Scientist: How does a small helical binder grip a surface that mixes hydrophobic side chains with both kinds of charge? The target is an archaeal Phage-Barnase-EndoU-ColicinE5/D-RelE like nuclease 3 domain-containing protein.

Target sequence: MDVIIFEVNDKTGRKIRLTKRAWTHIREEHPEIVDPEEIAKVLKMPNKILSSDRDDSVGWYFLYKKERKEYLKVSAKYLNGEGFIITAHHTTKLQ

Starting minibinder: MMSEKEERRELSRSLNKLEKEVKGPKTKRFAKEIRRAMDNAEDWDRYIYKFYDAIDYLIELIEKENQ

A model of the two together, with the target as the first chain:
Amino acid sequence: MDVIIFEVNDKTGRKIRLTKRAWTHIREEHPEIVDPEEIAKVLKMPNKILSSDRDDSVGWYFLYKKERKEYLKVSAKYLNGEGFIITAHHTTKLQ
Amino acid sequence: MMSEKEERRELSRSLNKLEKEVKGPKTKRFAKEIRRAMDNAEDWDRYIYKFYDAIDYLIELIEKENQ
């Protein structure tokens, strides 16, 4: 059983969770992301939400970080009307 | 809560969808590498989110190819 770090409703009302396995992955690959609350903020108040035309079970949430001049992008997998976070990283692209 | 068997099935479904959309040889090679890595993973719990992340990146590559 995977430990849940947080569970929040995104801007559209969909329940999205961050698991310990996903958080461990994010910390290992993107160590500048130190606070899971930053990820929760992106889900709740994104500048943009996109989904792939190739795989609509994946969603992308973007929140611009002025201090970095980049977006914090959060990727989620949607399943059974809910979702779980895959990864998060900073990017200059809305795609 | 998903089991490892269910997790493998969902990742494979995602990769199957994407493989139909791959056009370039570099992108085809990357998709093959993801599948090979998933099939050979010795520590599934450690690597599952690396596979999800790799699939997320593959989507980005495919979208660039189709622009």

Colleague: Chiefly through its first and third helices. Every structure and every gain, loss or tie here is computed, not measured.

Scientist: The first step is E63D. In binder helix 3, Glu63 hydrogen-bonds to target Ser52. Might the variant be expected to bind more poorly?

Colleague: No; it should bind better, and it becomes the parent sequence for further edits. Asp63 forms a salt bridge with target Arg54, so the shorter acid probably places its charge more usefully.

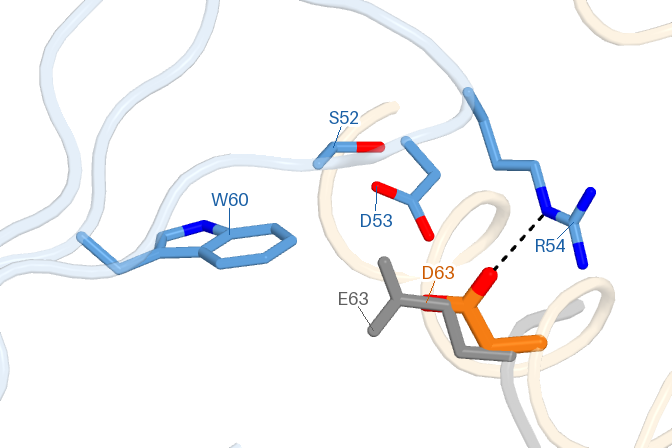
E63D near target Ser52, Arg54 and Trp60, with the old side chain gray, the new orange and target residues blue. Dashes in these pictures mark polar contacts in a single prediction; the text goes by what most predictions agree on, which may be fewer bonds.

Scientist: Judge I48W, where helix 3's Ile48 rests against target Arg21. Does predicted binding drop?

Colleague: Yes, steeply. No reliable bound arrangement emerges; the indole may be too bulky here.

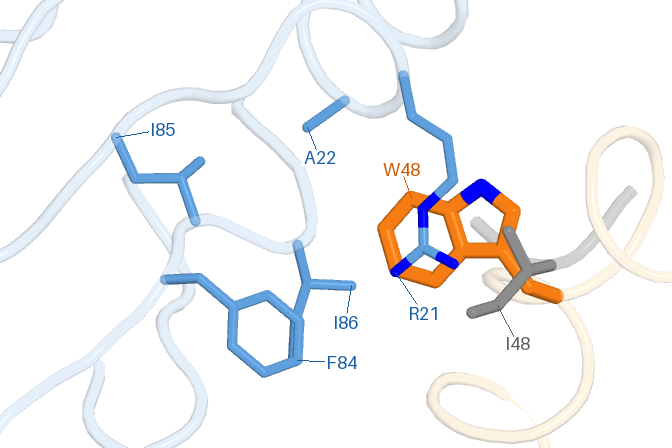
I48W near target Arg21, Ala22 and Phe84.

Scientist: Arg46, on that helix, pairs with target Glu28. Does R46Y raise, lower or preserve predicted binding?

Colleague: It lowers it. Tyr46 only grazes Glu28, and binder Ile48 leaves target Arg21, though binder Glu10 gains contact with target Lys77. The lost charge pair is a likely cause.

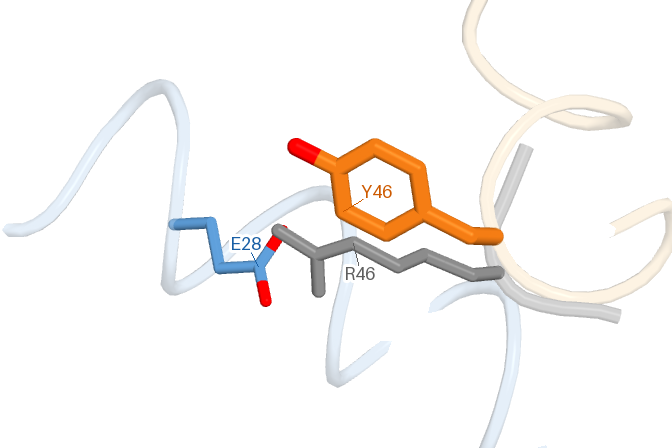
R46Y beside target Glu28.

Scientist: Helix 3's Tyr49 hydrogen-bonds to target Thr19 and lies against Arg21, Ala22, His25, Phe84 and Ile86. How does Y49N compare with the parent sequence?

Colleague: Its predicted affinity falls short, and its placement is uncertain. A small amide presumably cannot cover the surface the ring does.

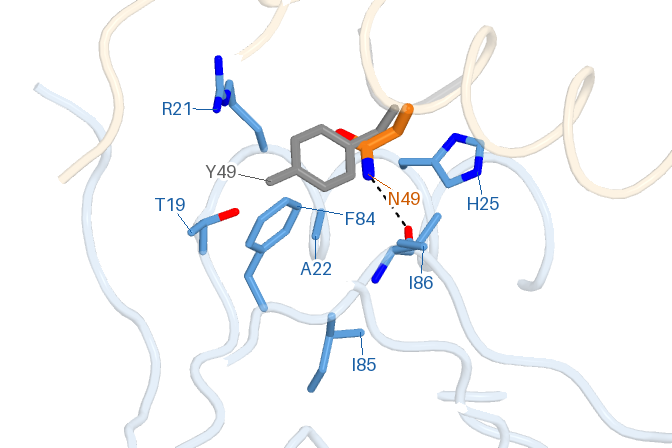
Y49N among target Thr19, His25, Phe84 and Ile86.

Scientist: In helix 1, Glu10 forms a salt bridge with target Lys77. Should I prioritize E10M?

Colleague: No; predicted binding falls, with no dependable pose. A long nonpolar side chain may be a poor neighbour for that lysine.

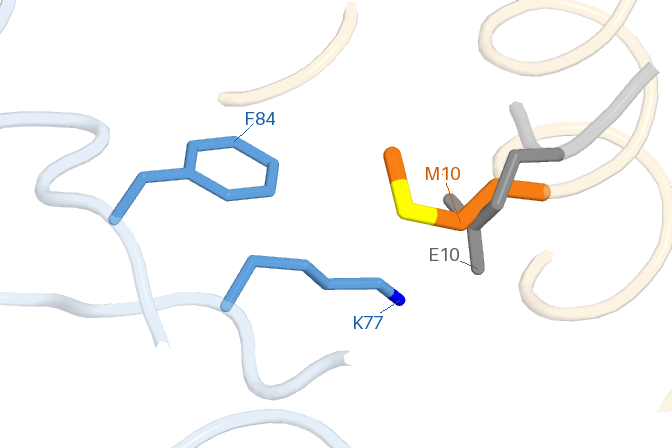
E10M near target Lys77 and Phe84.

Scientist: Next come Y52R and I62A together, in helix 3. Tyr52 covers target Phe84 and Ile86, while Ile62 touches target Arg54. Should we expect poorer binding?

Colleague: Yes, much poorer, and the complex is unresolved. Putting a charge on a hydrophobic patch and trimming the isoleucine could both hurt; the pair doesn't separate them.

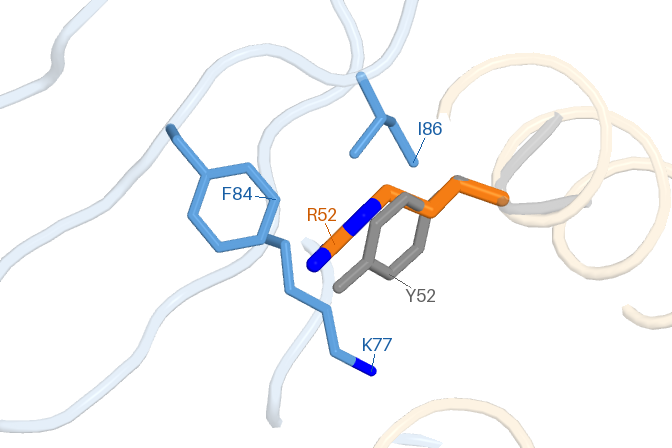
Y52R laid onto the earlier design's pose, near target Lys77, Phe84 and Ile86.

Scientist: Judge I59Q with D63W. Helix 3's Ile59 contacts target Arg54, Asp55 and Trp60, and Asp63 pairs with Arg54. Does modelled binding drop?

Colleague: It does. Gln59 keeps only Trp60, and Trp63 just brushes target Gln95. Binder Lys64 also sits near target Lys93, a like charge. Lost packing and the lost salt bridge may both contribute.

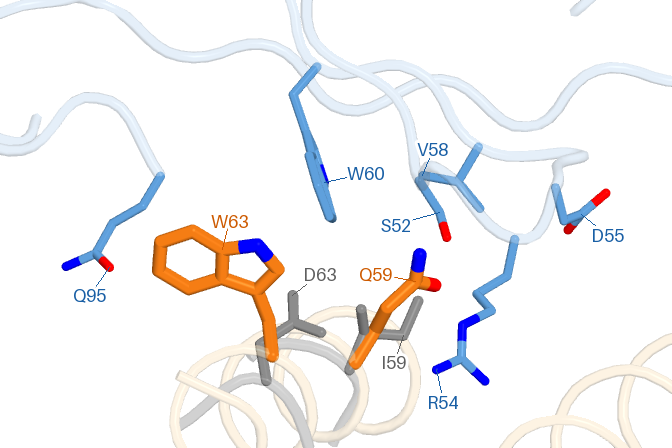
I59Q and D63W near target Arg54, Asp55, Trp60 and Gln95.

Scientist: Ile48 leans on target Arg21, and Asp56, further along helix 3, hydrogen-bonds to target Trp60 and Ser75. Do I48M and D56R together raise, lower or preserve binding?

Colleague: They are predicted to lower it. Met48 scarcely reaches Arg21. Arg56 touches Ser75 but loses the hydrogen bonds and approaches target Lys73. Repulsion is plausible, though neither edit is isolated.

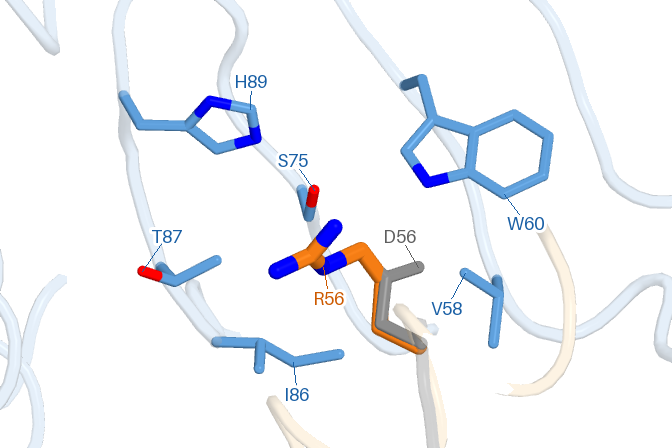
D56R near target Trp60, Ser75 and Ile86.

Scientist: Neither the binder's N-terminal Met1 nor helix 3's Lys64 holds a steady contact in the parent sequence. How does M1Q with K64E compare?

Colleague: It far outperforms it in predicted affinity, and both edits carry forward. Gln1 skims target Met1 and Asp2, and Glu64 skims target Gln95, which hardly explains the gain. Removing a positive charge near target Lys93 might help.

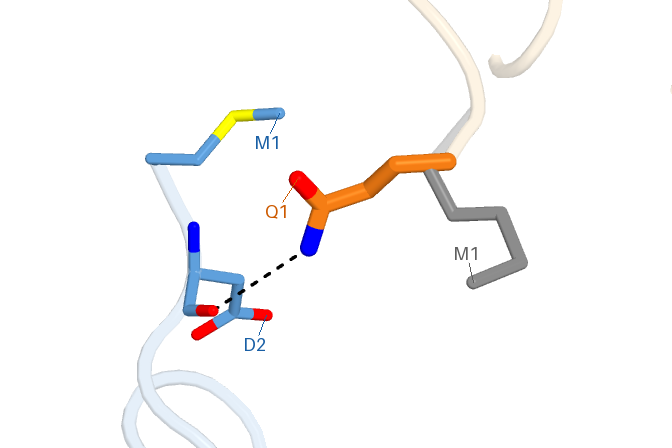
M1Q beside target Met1 and Asp2.

Scientist: Helix 3's Lys50 lies against target His25 and bridges to Glu28 and Glu29. Should I prioritize K50D?

Colleague: No; computed binding plunges, and no convincing pose remains. An acid facing two glutamates probably turns attraction into repulsion.

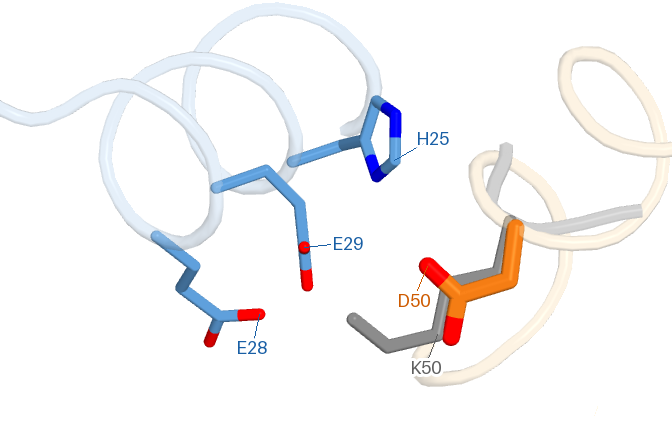
K50D laid onto the earlier design's pose, near target His25, Glu28 and Glu29.

Scientist: Glu7, in helix 1, pairs with target Arg21. Might E7V be expected to bind more poorly?

Colleague: Yes, by a wide margin. Val7 has no lasting contact, and binder Arg46 and Ile48 lose their partners too. Despite new contacts elsewhere, this suggests the salt bridge helps seat the binder.

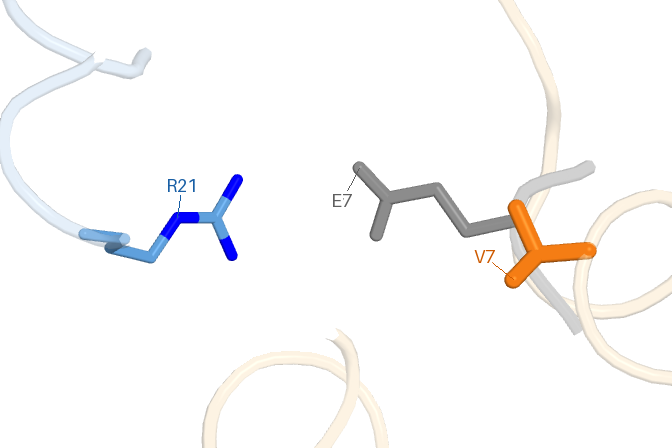
E7V beside target Arg21.

Scientist: Judge Y49L with I62K. Tyr49 sits among target Arg21, Ala22, His25, Phe84 and Ile86, and Ile62 meets target Arg54. Does predicted binding drop?

Colleague: Yes, sharply, leaving no trustworthy pose. Leucine may underfill the tyrosine's site, and lysine may repel Arg54, but their shares are unknown.

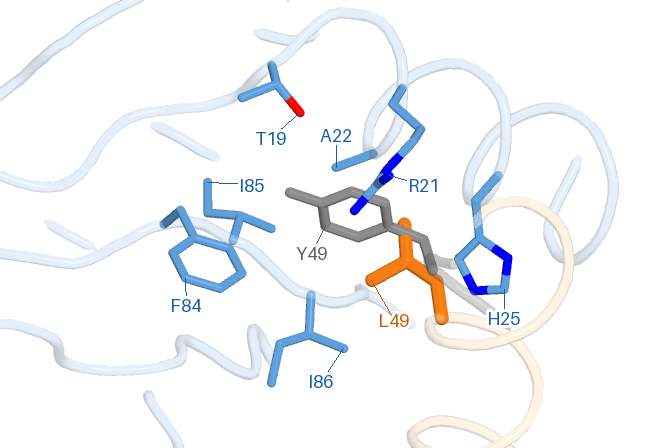
Y49L among target Arg21, His25, Phe84 and Ile86.

Scientist: Does R46Q, at the arginine paired with target Glu28, raise, lower or preserve modelled binding?

Colleague: It lowers it greatly. Gln46 finds no stable partner, and binder Lys50 also loses Glu28. Both neutral replacements fare worse, which suggests the positive charge matters.

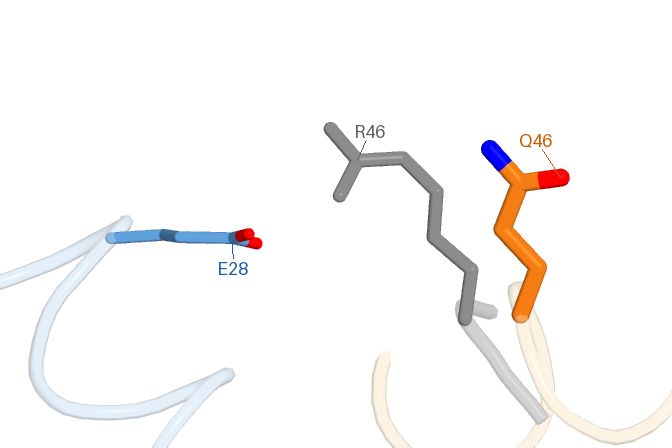
R46Q beside target Glu28.

Scientist: How does E10K, at the glutamate paired with target Lys77, compare with the parent sequence?

Colleague: Predicted affinity falls far short. Lys10 makes no steady contact, while binder Ser14 loses its hydrogen bond to Lys77 and binder Glu7 its bridge to target Arg21. Like charges may push helix 1 out of place.

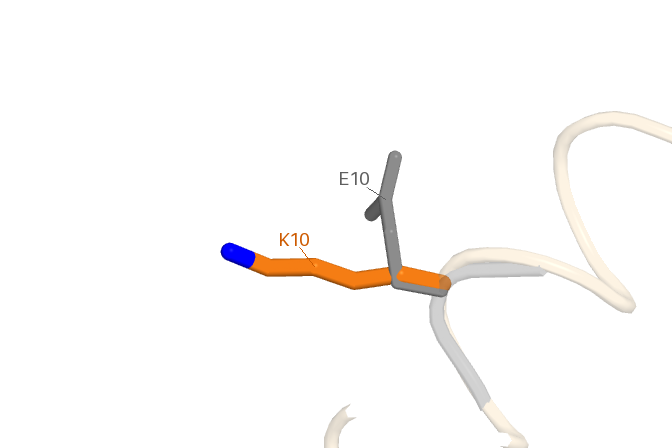
E10K with the old binder laid onto the new pose and no target residue close enough to draw.

Scientist: Helix 1's Glu21 both rests on target Arg54 and forms a salt bridge with it. Should I prioritize E21Y?

Colleague: Yes; predicted binding rises, and this becomes the parent sequence. Tyr21 still lies against Arg54, joined by binder Leu18. Binder Lys17 pairs with target Asp55, though it also nears target Lys77. A ring against the arginine, with these added contacts, apparently outweighs the lost bridge.

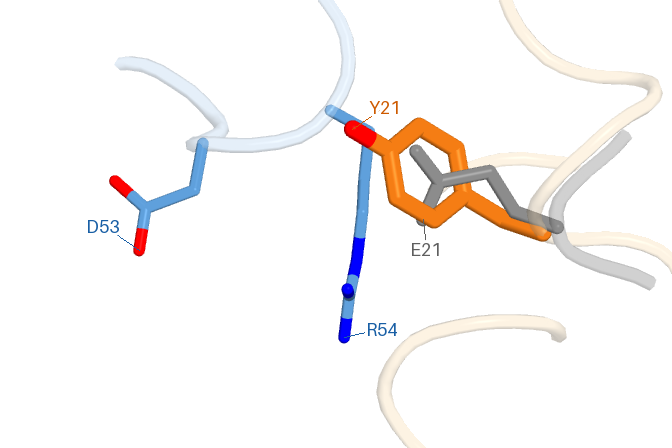
E21Y near target Asp53 and Arg54.

Scientist: Binder Tyr21 and Ile62 both touch target Arg54. Would you expect Y21F with I62V to bind more poorly?

Colleague: No; binding should be similar, so the parent sequence stays. Phe21 keeps the contact, while Val62 barely reaches and binder Leu18 loses it. Binder Glu60 gains a bridge to target Lys73. The hydroxyl looks dispensable, although opposing effects could cancel.

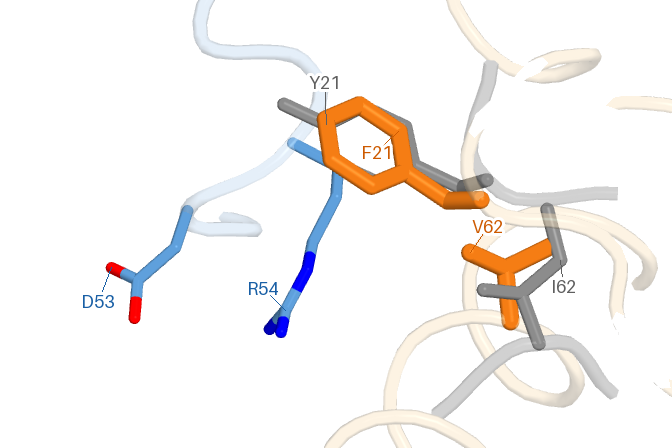
Y21F and I62V near target Asp53 and Arg54.

Scientist: Judge E10N with I48V. Glu10 pairs with target Lys77, and Ile48 contacts target Arg21. Does predicted binding drop?

Colleague: No, it climbs, and both edits are kept. Asn10 lightly touches target Lys77, Leu79 and Phe84, and Val48 retains Arg21. Binder Met2 gains target Phe84, binder Tyr52 gains Lys77, and binder Lys17 moves from Lys77 to pair with target Asp56. Smaller side chains may let the helices settle, but neither edit earns the credit alone. Glu10's bridge is evidently not essential here.

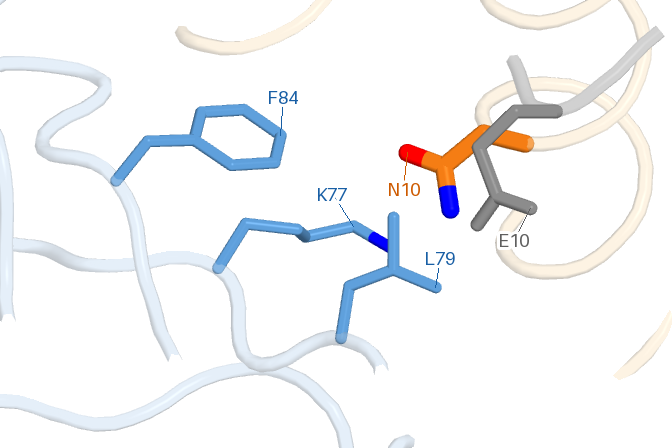
E10N near target Lys77, Leu79 and Phe84.

Scientist: Binder Glu64 now grazes target Lys93. Does E64H raise, lower or preserve predicted binding?

Colleague: It roughly preserves it, and Glu64 stays. His64 has no persistent contact, so this position seems not to need an acid.

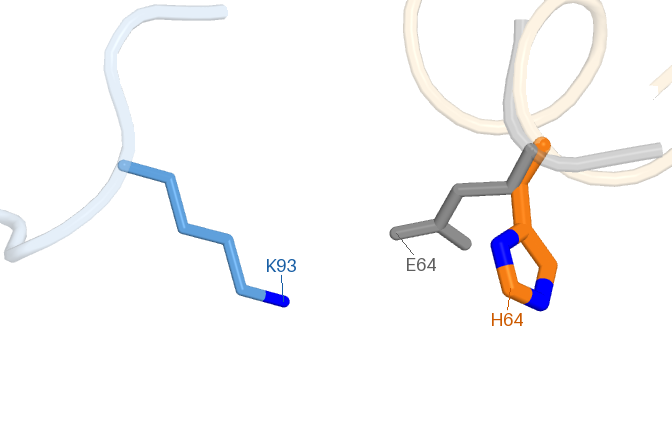
E64H near target Lys93.

Scientist: Which design comes out best?

Colleague: The one carrying M1Q, E10N, E21Y, I48V, E63D and K64E. It is predicted to bind far better than the start, with a confidently modelled interface.

Its sequence: QMSEKEERRNLSRSLNKLEKYVKGPKTKRFAKEIRRAMDNAEDWDRYVYKFYDAIDYLIELIDEENQ

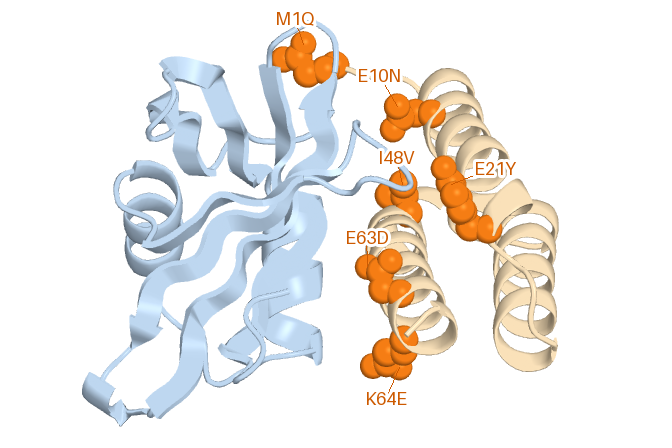
The final complex, with the target pale blue, the binder pale orange and side chains that differ from the start as orange spheres.

Scientist: So what does this target want from a binder?

Colleague: The predictions favor an aromatic centre, with binder Tyr49 and Tyr52 over target Phe84 and Ile86, ringed by matched charges. On the binder, that means bases at 46 and 50 toward target Glu28 and Glu29, acids at 7 and 45 toward target Arg21, and aspartate at 63 toward target Arg54. That arginine also suits an aromatic ring at binder position 21.

Binder Asp53 and Asp56 supply modelled hydrogen bonds to target His25, Trp60 and Ser75, and binder Ile59 covers target Val58 and Trp60. Support for binder positions 52, 56 and 59 comes from paired edits, and for 45 and 53 from contacts alone.

The predictions also favor a compact hydrophobic residue at binder position 48, alongside a small polar one at 10. They argue against bulk at 48, shrinking Tyr49, methionine or lysine at 10, and neutralizing or reversing the charges at 7, 46 and 50.